The target is the pyridoxal phosphate homeostasis protein from Buchnera aphidicola subsp. Acyrthosiphon pisum.

Target sequence: MKKITIIAVSKNRNINNIEEAIRSGINNFGENYLQESLIKIENLKKYKNITWHFIGKIQSNKTKKIAQNFSWCQTVDREKIAVLLNKFRPKNLPPINVLIQINNLKELQNNRYIDQYQELAQLILSMPNLNLRGIMAVPSIKTNVIENNLQYEKIKTIFNRFKRQYSSVDTLSLGTSVDIKESLLATSNMVRIGRNIFNI

Starting minibinder: MSSTIAAILLIIKLLPKLEKQVPEGGVIDKEQKVTDKNGTKATILRMERGKDTFTVKFKDSDGNEIEITQQIISDEQRKNDIPYQSKEEQ

A model of the two together, with the target as the first chain:
């Protein structure tokens, strides 16, 4: 049994497209670009059960509006971003749910990179306006099957380590329509689906 | 497109119809085979409707069992002609 949360990737989708998805029962949306997402969030405020995930690359000067408008940020990859999100998260909102984005999958055999992600996790745990929920990854597709499978095994290993070490960690955001099978085998419980979910 | 993602998308497309089959608080624990016009197949194993959630447990054509829980949108929210309002009045 694989229990999954589906994130509809709504970049470049208009309000009507998103409203059709809401009517189908989708209530988790992932946005890559801050400017368009702010317009969507404002126009869709009448829907009280929408959960907005920021899934794009984070520029430091955009962290304030991310912290003010999103329930999840899946792309925390460095200390500066965590510090700024914590600084700008309004205290009258719940802590923002954060996922550590695992980069450098090719280099994960080096324990030093694993230690760096563990140090980031510890920093996040010390921050009262952040809630560490787990990790996110975007593996590149490899033609070599062994090399491709190794990426997912490394991701699974890191997630299992985080789950053992941190009681708040319950989320692995991994997989799109292209690699959903590999991602579910790697114990993903959150998938990001774009075009296919908006063409149903 | 993998059989798994195709089955997930088929179930999502059917959610409005499936939700109507299950009364609030109800459970249907019976296999139901569904197919779309493109030949995608899934087997619904169980449906459960709460007050504000709908859960579907299903199998893709490879036998993988998947469970999705989604929020039910009220009739007022679906119309979009009666905006949801807080009881506290902002």

All structures and binding outcomes here are computer predictions, not measurements.

Q: True or false: swapping K57E into the starting binder changes predicted binding very little.

A: False; predicted binding improves. On binder strand 5's fellow strand 4, lysine and glutamate both rest against target M1, while binder E67 loses its salt bridge to target K3. Negative charge may suit the target's lysine-rich N-terminus, though no new contact shows it. This candidate becomes the baseline, the design that further swaps build on.

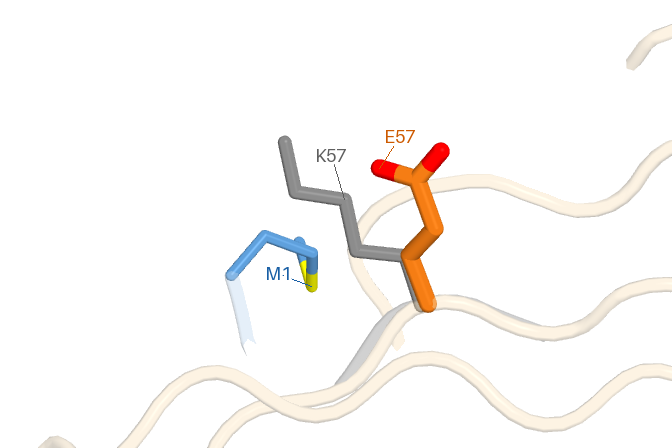
K57E beside target M1, with the old side chain gray, the new one orange and the target blue. Dashes in these pictures mark polar contacts in a single prediction; the text goes by what most predictions agree on, which may be fewer bonds.

Q: Is K13F positive, negative or null for predicted affinity?

A: Negative, most likely. K13, in the binder's first helix, lies against target I200. With phenylalanine, the model finds no reliable placement for the binder, so a hydrophobic neighbor is apparently not enough to make a rigid ring fit. K13 stays.

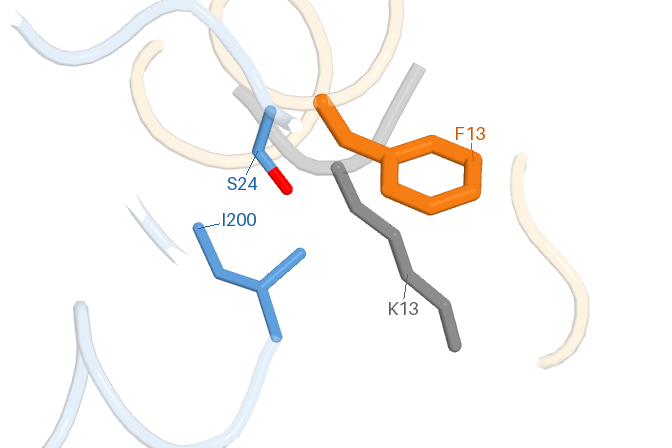
K13F with target S24 and I200.

Q: With E67V, does the binder become less sticky toward the target?

A: Yes, it is predicted to be far less sticky. E67, on binder strand 5, touches target M1 and K3 and forms backbone hydrogen bonds with target K2 and I4. The valine candidate has no dependable docked structure, which leaves the cause unclear. It is dropped.

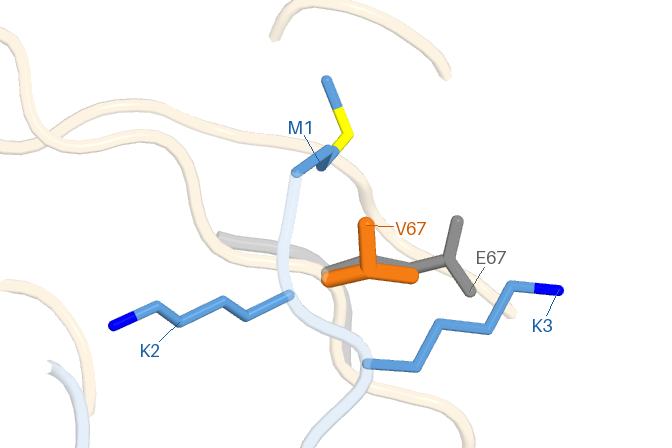
E67V alongside target M1, K2 and K3.

Q: True or false: compared with the baseline, I8L hardly changes modelled binding.

A: Probably false; modelled binding seems to deteriorate. Both isomers reach from the first helix to target I6. Binder P16 loses touch with target S24, while binder Q70, Q71 and I73 gain contacts. Leucine's different branching may subtly alter how the helix sits. The baseline keeps I8.

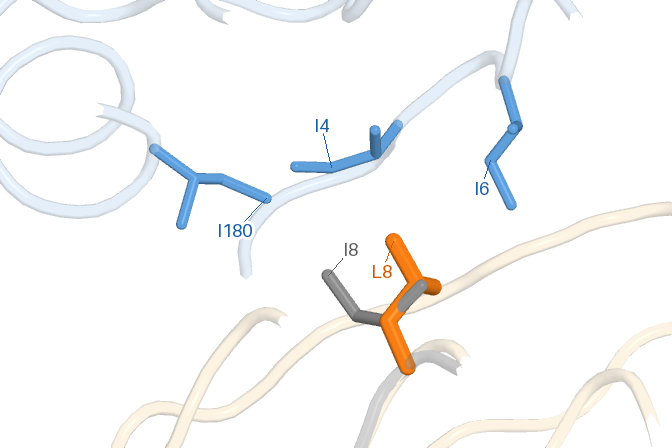
I8L among target I4, I6 and I180.

Q: How does E65T rate for predicted affinity: positive, negative or null?

A: Most likely negative. Either residue on strand 5 touches target M1 and pairs its backbone with target K2. Binder Q71 and I73 even gain contacts with target N49 and K48, respectively, so the contacts don't explain the decline. E65 remains.

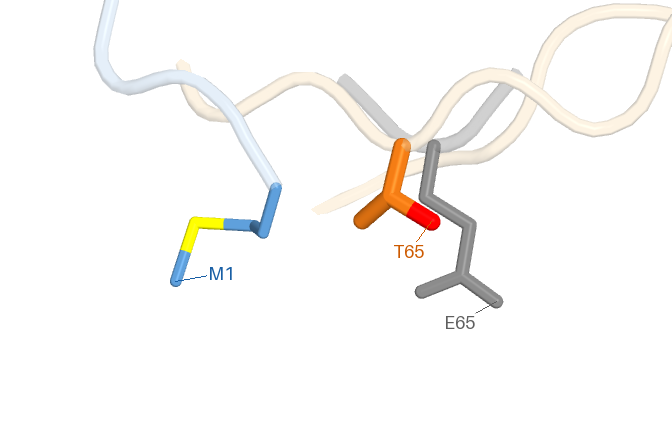
E65T next to target M1.

Q: Does L45Y leave the binder less sticky?

A: Yes, much less so in the prediction. L45, on strand 3, only grazes target M1, yet with tyrosine no convincing complex emerges. Perhaps the larger ring disturbs the binder's own packing. The swap is discarded.

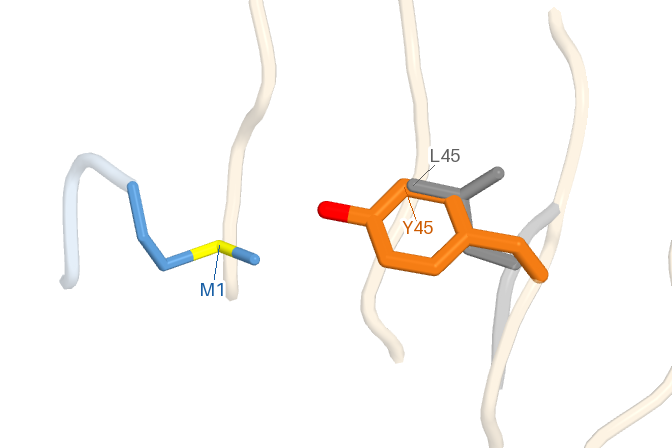
L45Y near target M1.

Q: True or false: Q77S makes little difference to predicted binding.

A: True. In the second helix, glutamine skims target K48, whereas serine hydrogen-bonds to its backbone. Binder K13 gains a bond to the backbone of target I200, but binder R78 comes close to the likewise positive target R23. Attraction and repulsion may cancel. The baseline is unchanged.

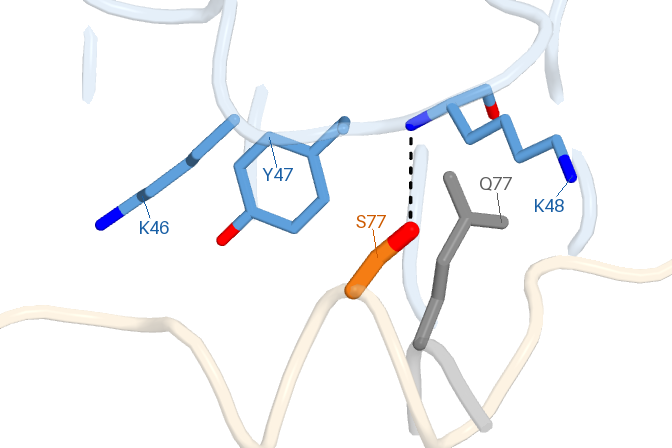
Q77S with target K46, Y47 and K48, the old binder overlaid on the new pose.

Q: Positive, negative or null: what does T4L/P16R do for computed affinity?

A: Null, most likely. Both swaps are in the first helix. Leucine keeps threonine's contacts with target I180 and K181, while arginine only brushes target R23 and S24, where proline sat against S24. The salt bridge from binder D62 to target K181 disappears and another joins binder D81 to target R23, plausibly an even trade. Neither swap is kept.

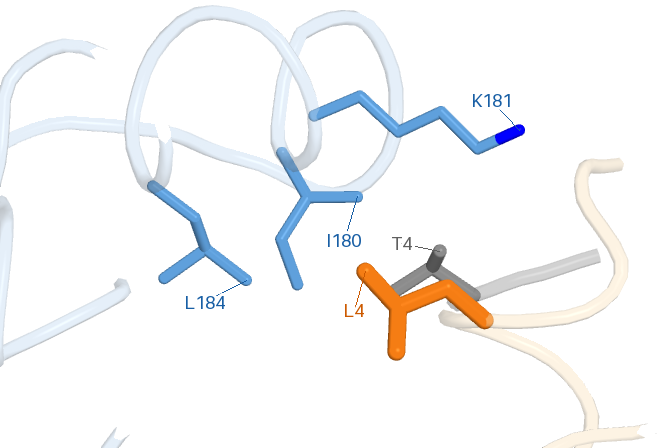
T4L beside target I180, K181 and L184.

Q: Is the L15K/D29E/Q71N candidate less sticky than the baseline?

A: No, it is predicted to be stickier. On strand 5, Q71 simply leans on target N27. The shorter asparagine hydrogen-bonds to that residue and to the backbone of target N49, and pairs its own backbone with target G25. Binder D81 also gains a hydrogen bond to target Y47.

In the first helix, L15K loosens the contact with target S24, and loop position 29 has no lasting target contact before or after. The asparagine's network is a tempting explanation, but the swaps are not tested separately. All three enter the baseline.

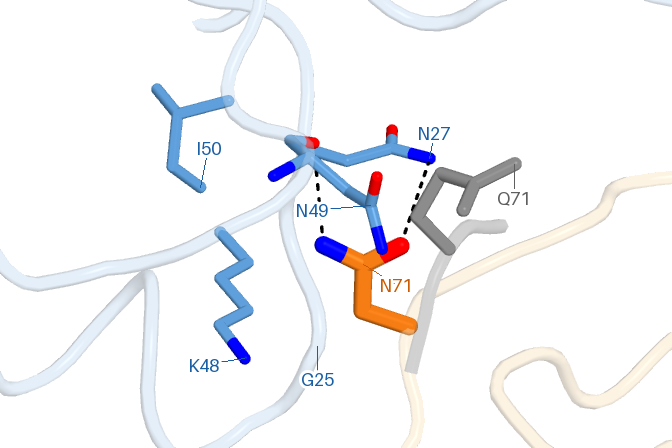
Q71N with target G25, N27 and N49.

Q: True or false: Y84F leaves expected binding much as it is.

A: True. Neither ring at this loop position holds a consistent contact with the target, which is presumably why removing the hydroxyl matters little. The baseline retains tyrosine.

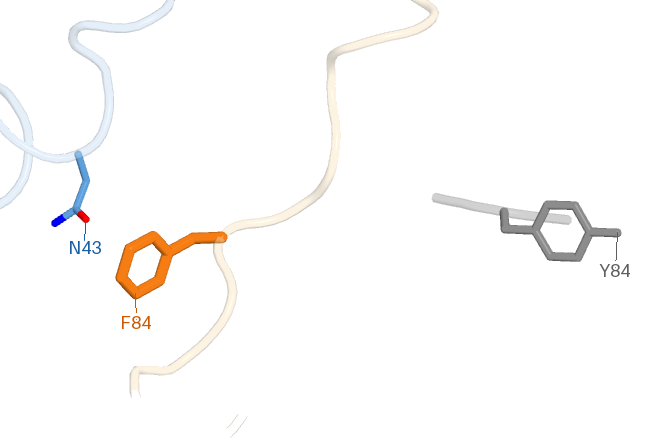
Y84F and target N43, with the old binder superimposed on the new pose.

Q: Would you rate T4Q/N80Y as positive, negative or null for predicted affinity?

A: Most likely negative, by a wide margin. T4 in the first helix sits against target I180 and K181, whereas glutamine loses I180 and only skims target K2, K181 and L184. The bridge from binder D62 to target K181 also breaks. In a loop, Y80 settles onto target K46, which asparagine hardly reached, and adds a backbone hydrogen bond with target R23. A loosened helix may outweigh those gains, although either swap could be responsible. Both are dropped.

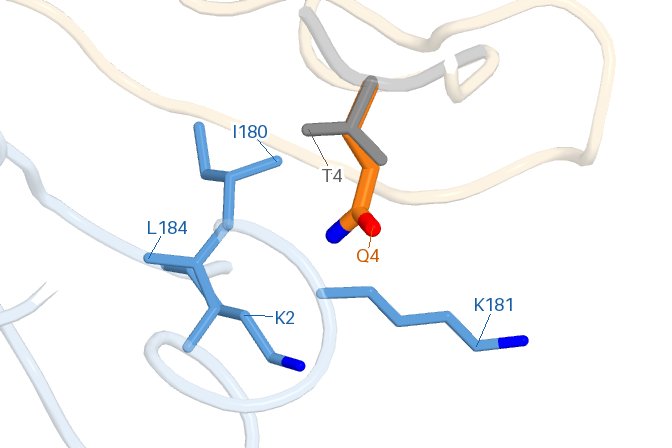
T4Q among target K2, I180, K181 and L184.

Q: Can you tell me whether Q70M makes the binder less sticky?

A: It doesn't; the model makes it far stickier. Both side chains on strand 5 lie against target G25, and neighboring binder T69 gains a backbone hydrogen bond with target N27. Glycine has no side chain, and flexible, nonpolar methionine may cover that spot without the cost of pulling an amide out of water. M70 joins the baseline.

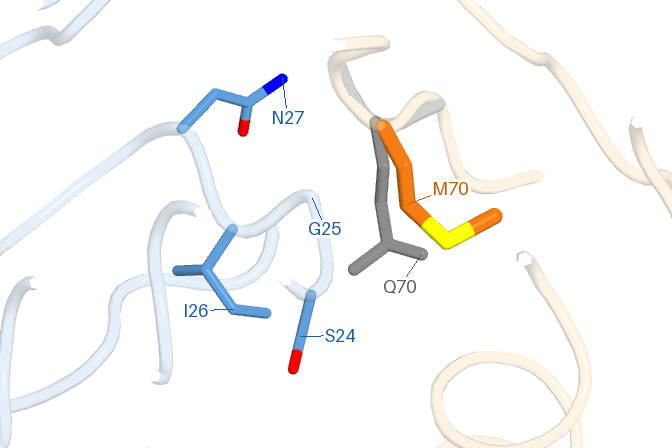
Q70M beside target S24, G25, I26 and N27.

Q: True or false: K17R/I72F leaves predicted binding essentially unchanged.

A: False, narrowly; predicted binding improves slightly. Neither position 17 in the first helix nor loop position 72 contacts the target consistently, before or after. Binder I73 and P83 gain contacts with target G25 and K46, respectively, while binder N71 lets go of target N27. The benefit seems indirect, and both swaps are carried forward.

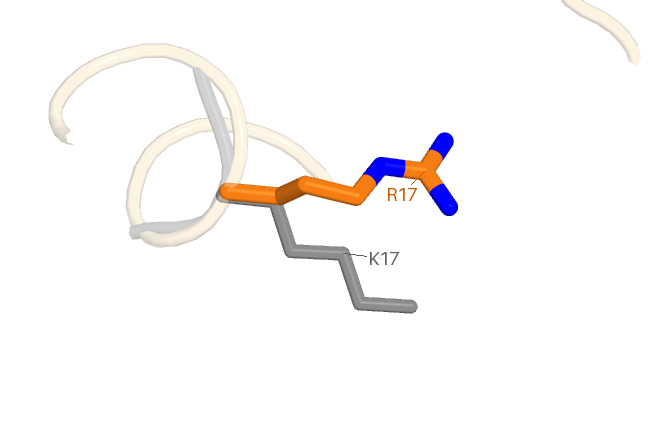
K17R, with no target residue near enough to draw.

Q: On this baseline, is E65T positive, negative or null for modelled affinity?

A: Null, most likely. Threonine again preserves strand 5's contact with target M1 and backbone pairing with target K2. Nearby, binder E67 and I68 gain contacts with target M1 and I4, while binder P83 leaves target K46. The same swap was unfavorable earlier, suggesting that its effect depends on the surrounding design. E65 stays.

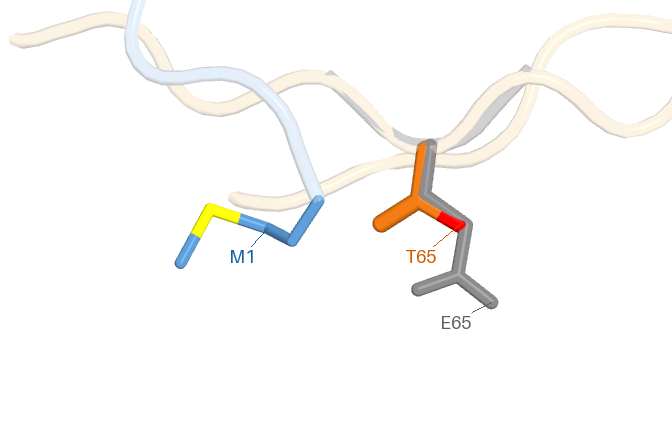
E65T shown with target M1.

Q: With K15G/M70R, does the binder lose stickiness?

A: Yes, a great deal in the prediction. Glycine removes K15's hydrogen bond to the backbone of target S24 and may destabilize the first helix. On strand 5, arginine still touches target G25 and even bonds to its backbone, but it puts a charge where nonpolar methionine did well. The binder shifts, losing the hydrogen bonds from its S3 to target K181 and its T69 to target N27. The blame can't be divided, and neither swap is kept.

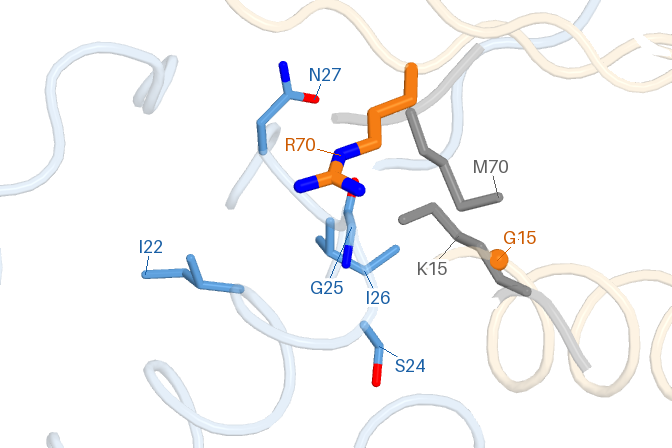
K15G/M70R with target S24, G25 and N27.

Q: True or false: E67V/N71R has little effect on computed binding.

A: False; computed binding deteriorates sharply. Both strand 5 positions keep their backbone pairing with the target. However, arginine bonds to the backbone of target K48 where asparagine bonded to that of N49, binder T69 loses its bond to target N27, and binder I8 leaves target I6. Arginine may be too long here, but E67V alone fared badly on an earlier baseline and could account for the drop. The baseline stands.

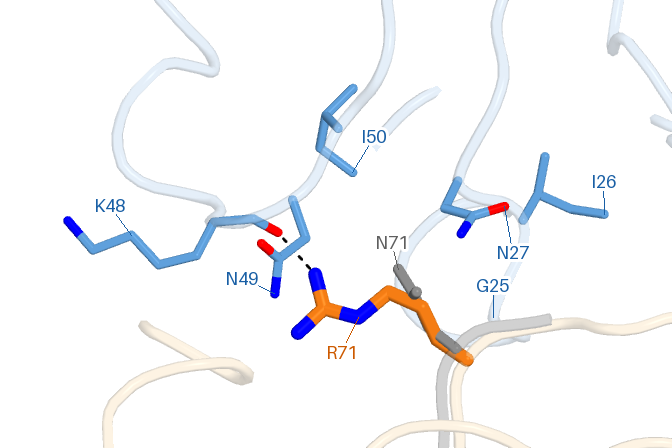
N71R among target G25, N27, K48 and N49.

Q: How would you rate I12W/Q77D/R78Y for predicted affinity: positive, negative or null?

A: Strongly negative, most likely. I12 in the first helix nestles against target I197 and I200. Tryptophan instead reaches target I6, S24, G25 and I26, while binder L9 and K13 lose target I200 and binder I68 loses target I6. In the second helix, D77 gives up a faint contact with target R23, and Y78 rests on that residue instead of bonding to its backbone. The bulky tryptophan may disrupt the hydrophobic seam, though its effect isn't isolated. All three swaps are rejected.

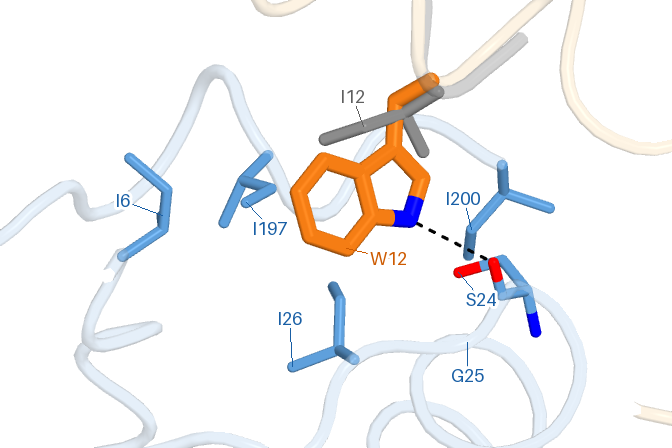
I12W with target I6, S24, I26, I197 and I200.

The best design overall carries L15K/K17R/D29E/K57E/Q70M/Q71N/I72F and is predicted to bind far better than the starting binder.

Final sequence: MSSTIAAILLIIKLKPRLEKQVPEGGVIEKEQKVTDKNGTKATILRMERGKDTFTVEFKDSDGNEIEITMNFISDEQRKNDIPYQSKEEQ

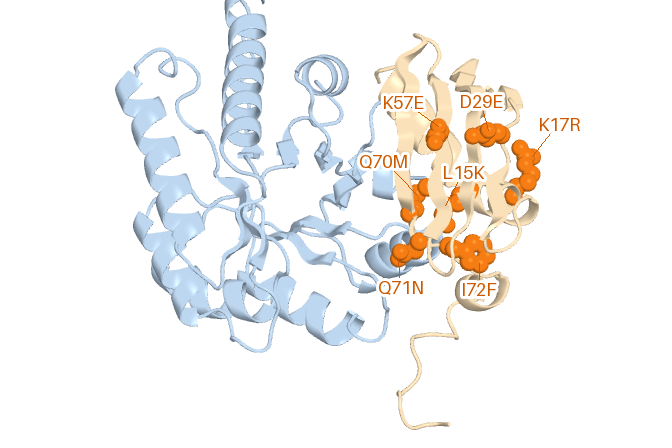
The final complex, with the target pale blue, the binder pale orange and side chains that differ from the start as orange spheres.

The predictions favor a binder that grips this target with a helix and a strand. Along the helix, aliphatic I5, I8, L9 and I12 cover target I6, I180, I193, I197 and I200. Threonine or leucine at binder position 4 reaches target I180, while binder S3 and D62 offer target K181 a hydroxyl and a negative charge.

On the strand, binder E65 and E67 pair with the backbone of target K2 and I4, and binder I66 and I68 add hydrophobic contact. Nearby, glutamate is preferred to lysine at binder position 57. Over target G25, the predictions favor nonpolar methionine at position 70, the clearest gain from a single swap, with the short, polar N71 beside it.

They disfavor valine at binder position 67, phenylalanine at 13, tyrosine at 45 and probably leucine at 8. Glutamine at 4, tryptophan at 12, glycine at 15 and arginine at 70 or 71 are also suspect, though seen only in combinations. In these models, new contacts are no guarantee of progress, especially when the helix or strand gives up part of its existing grip.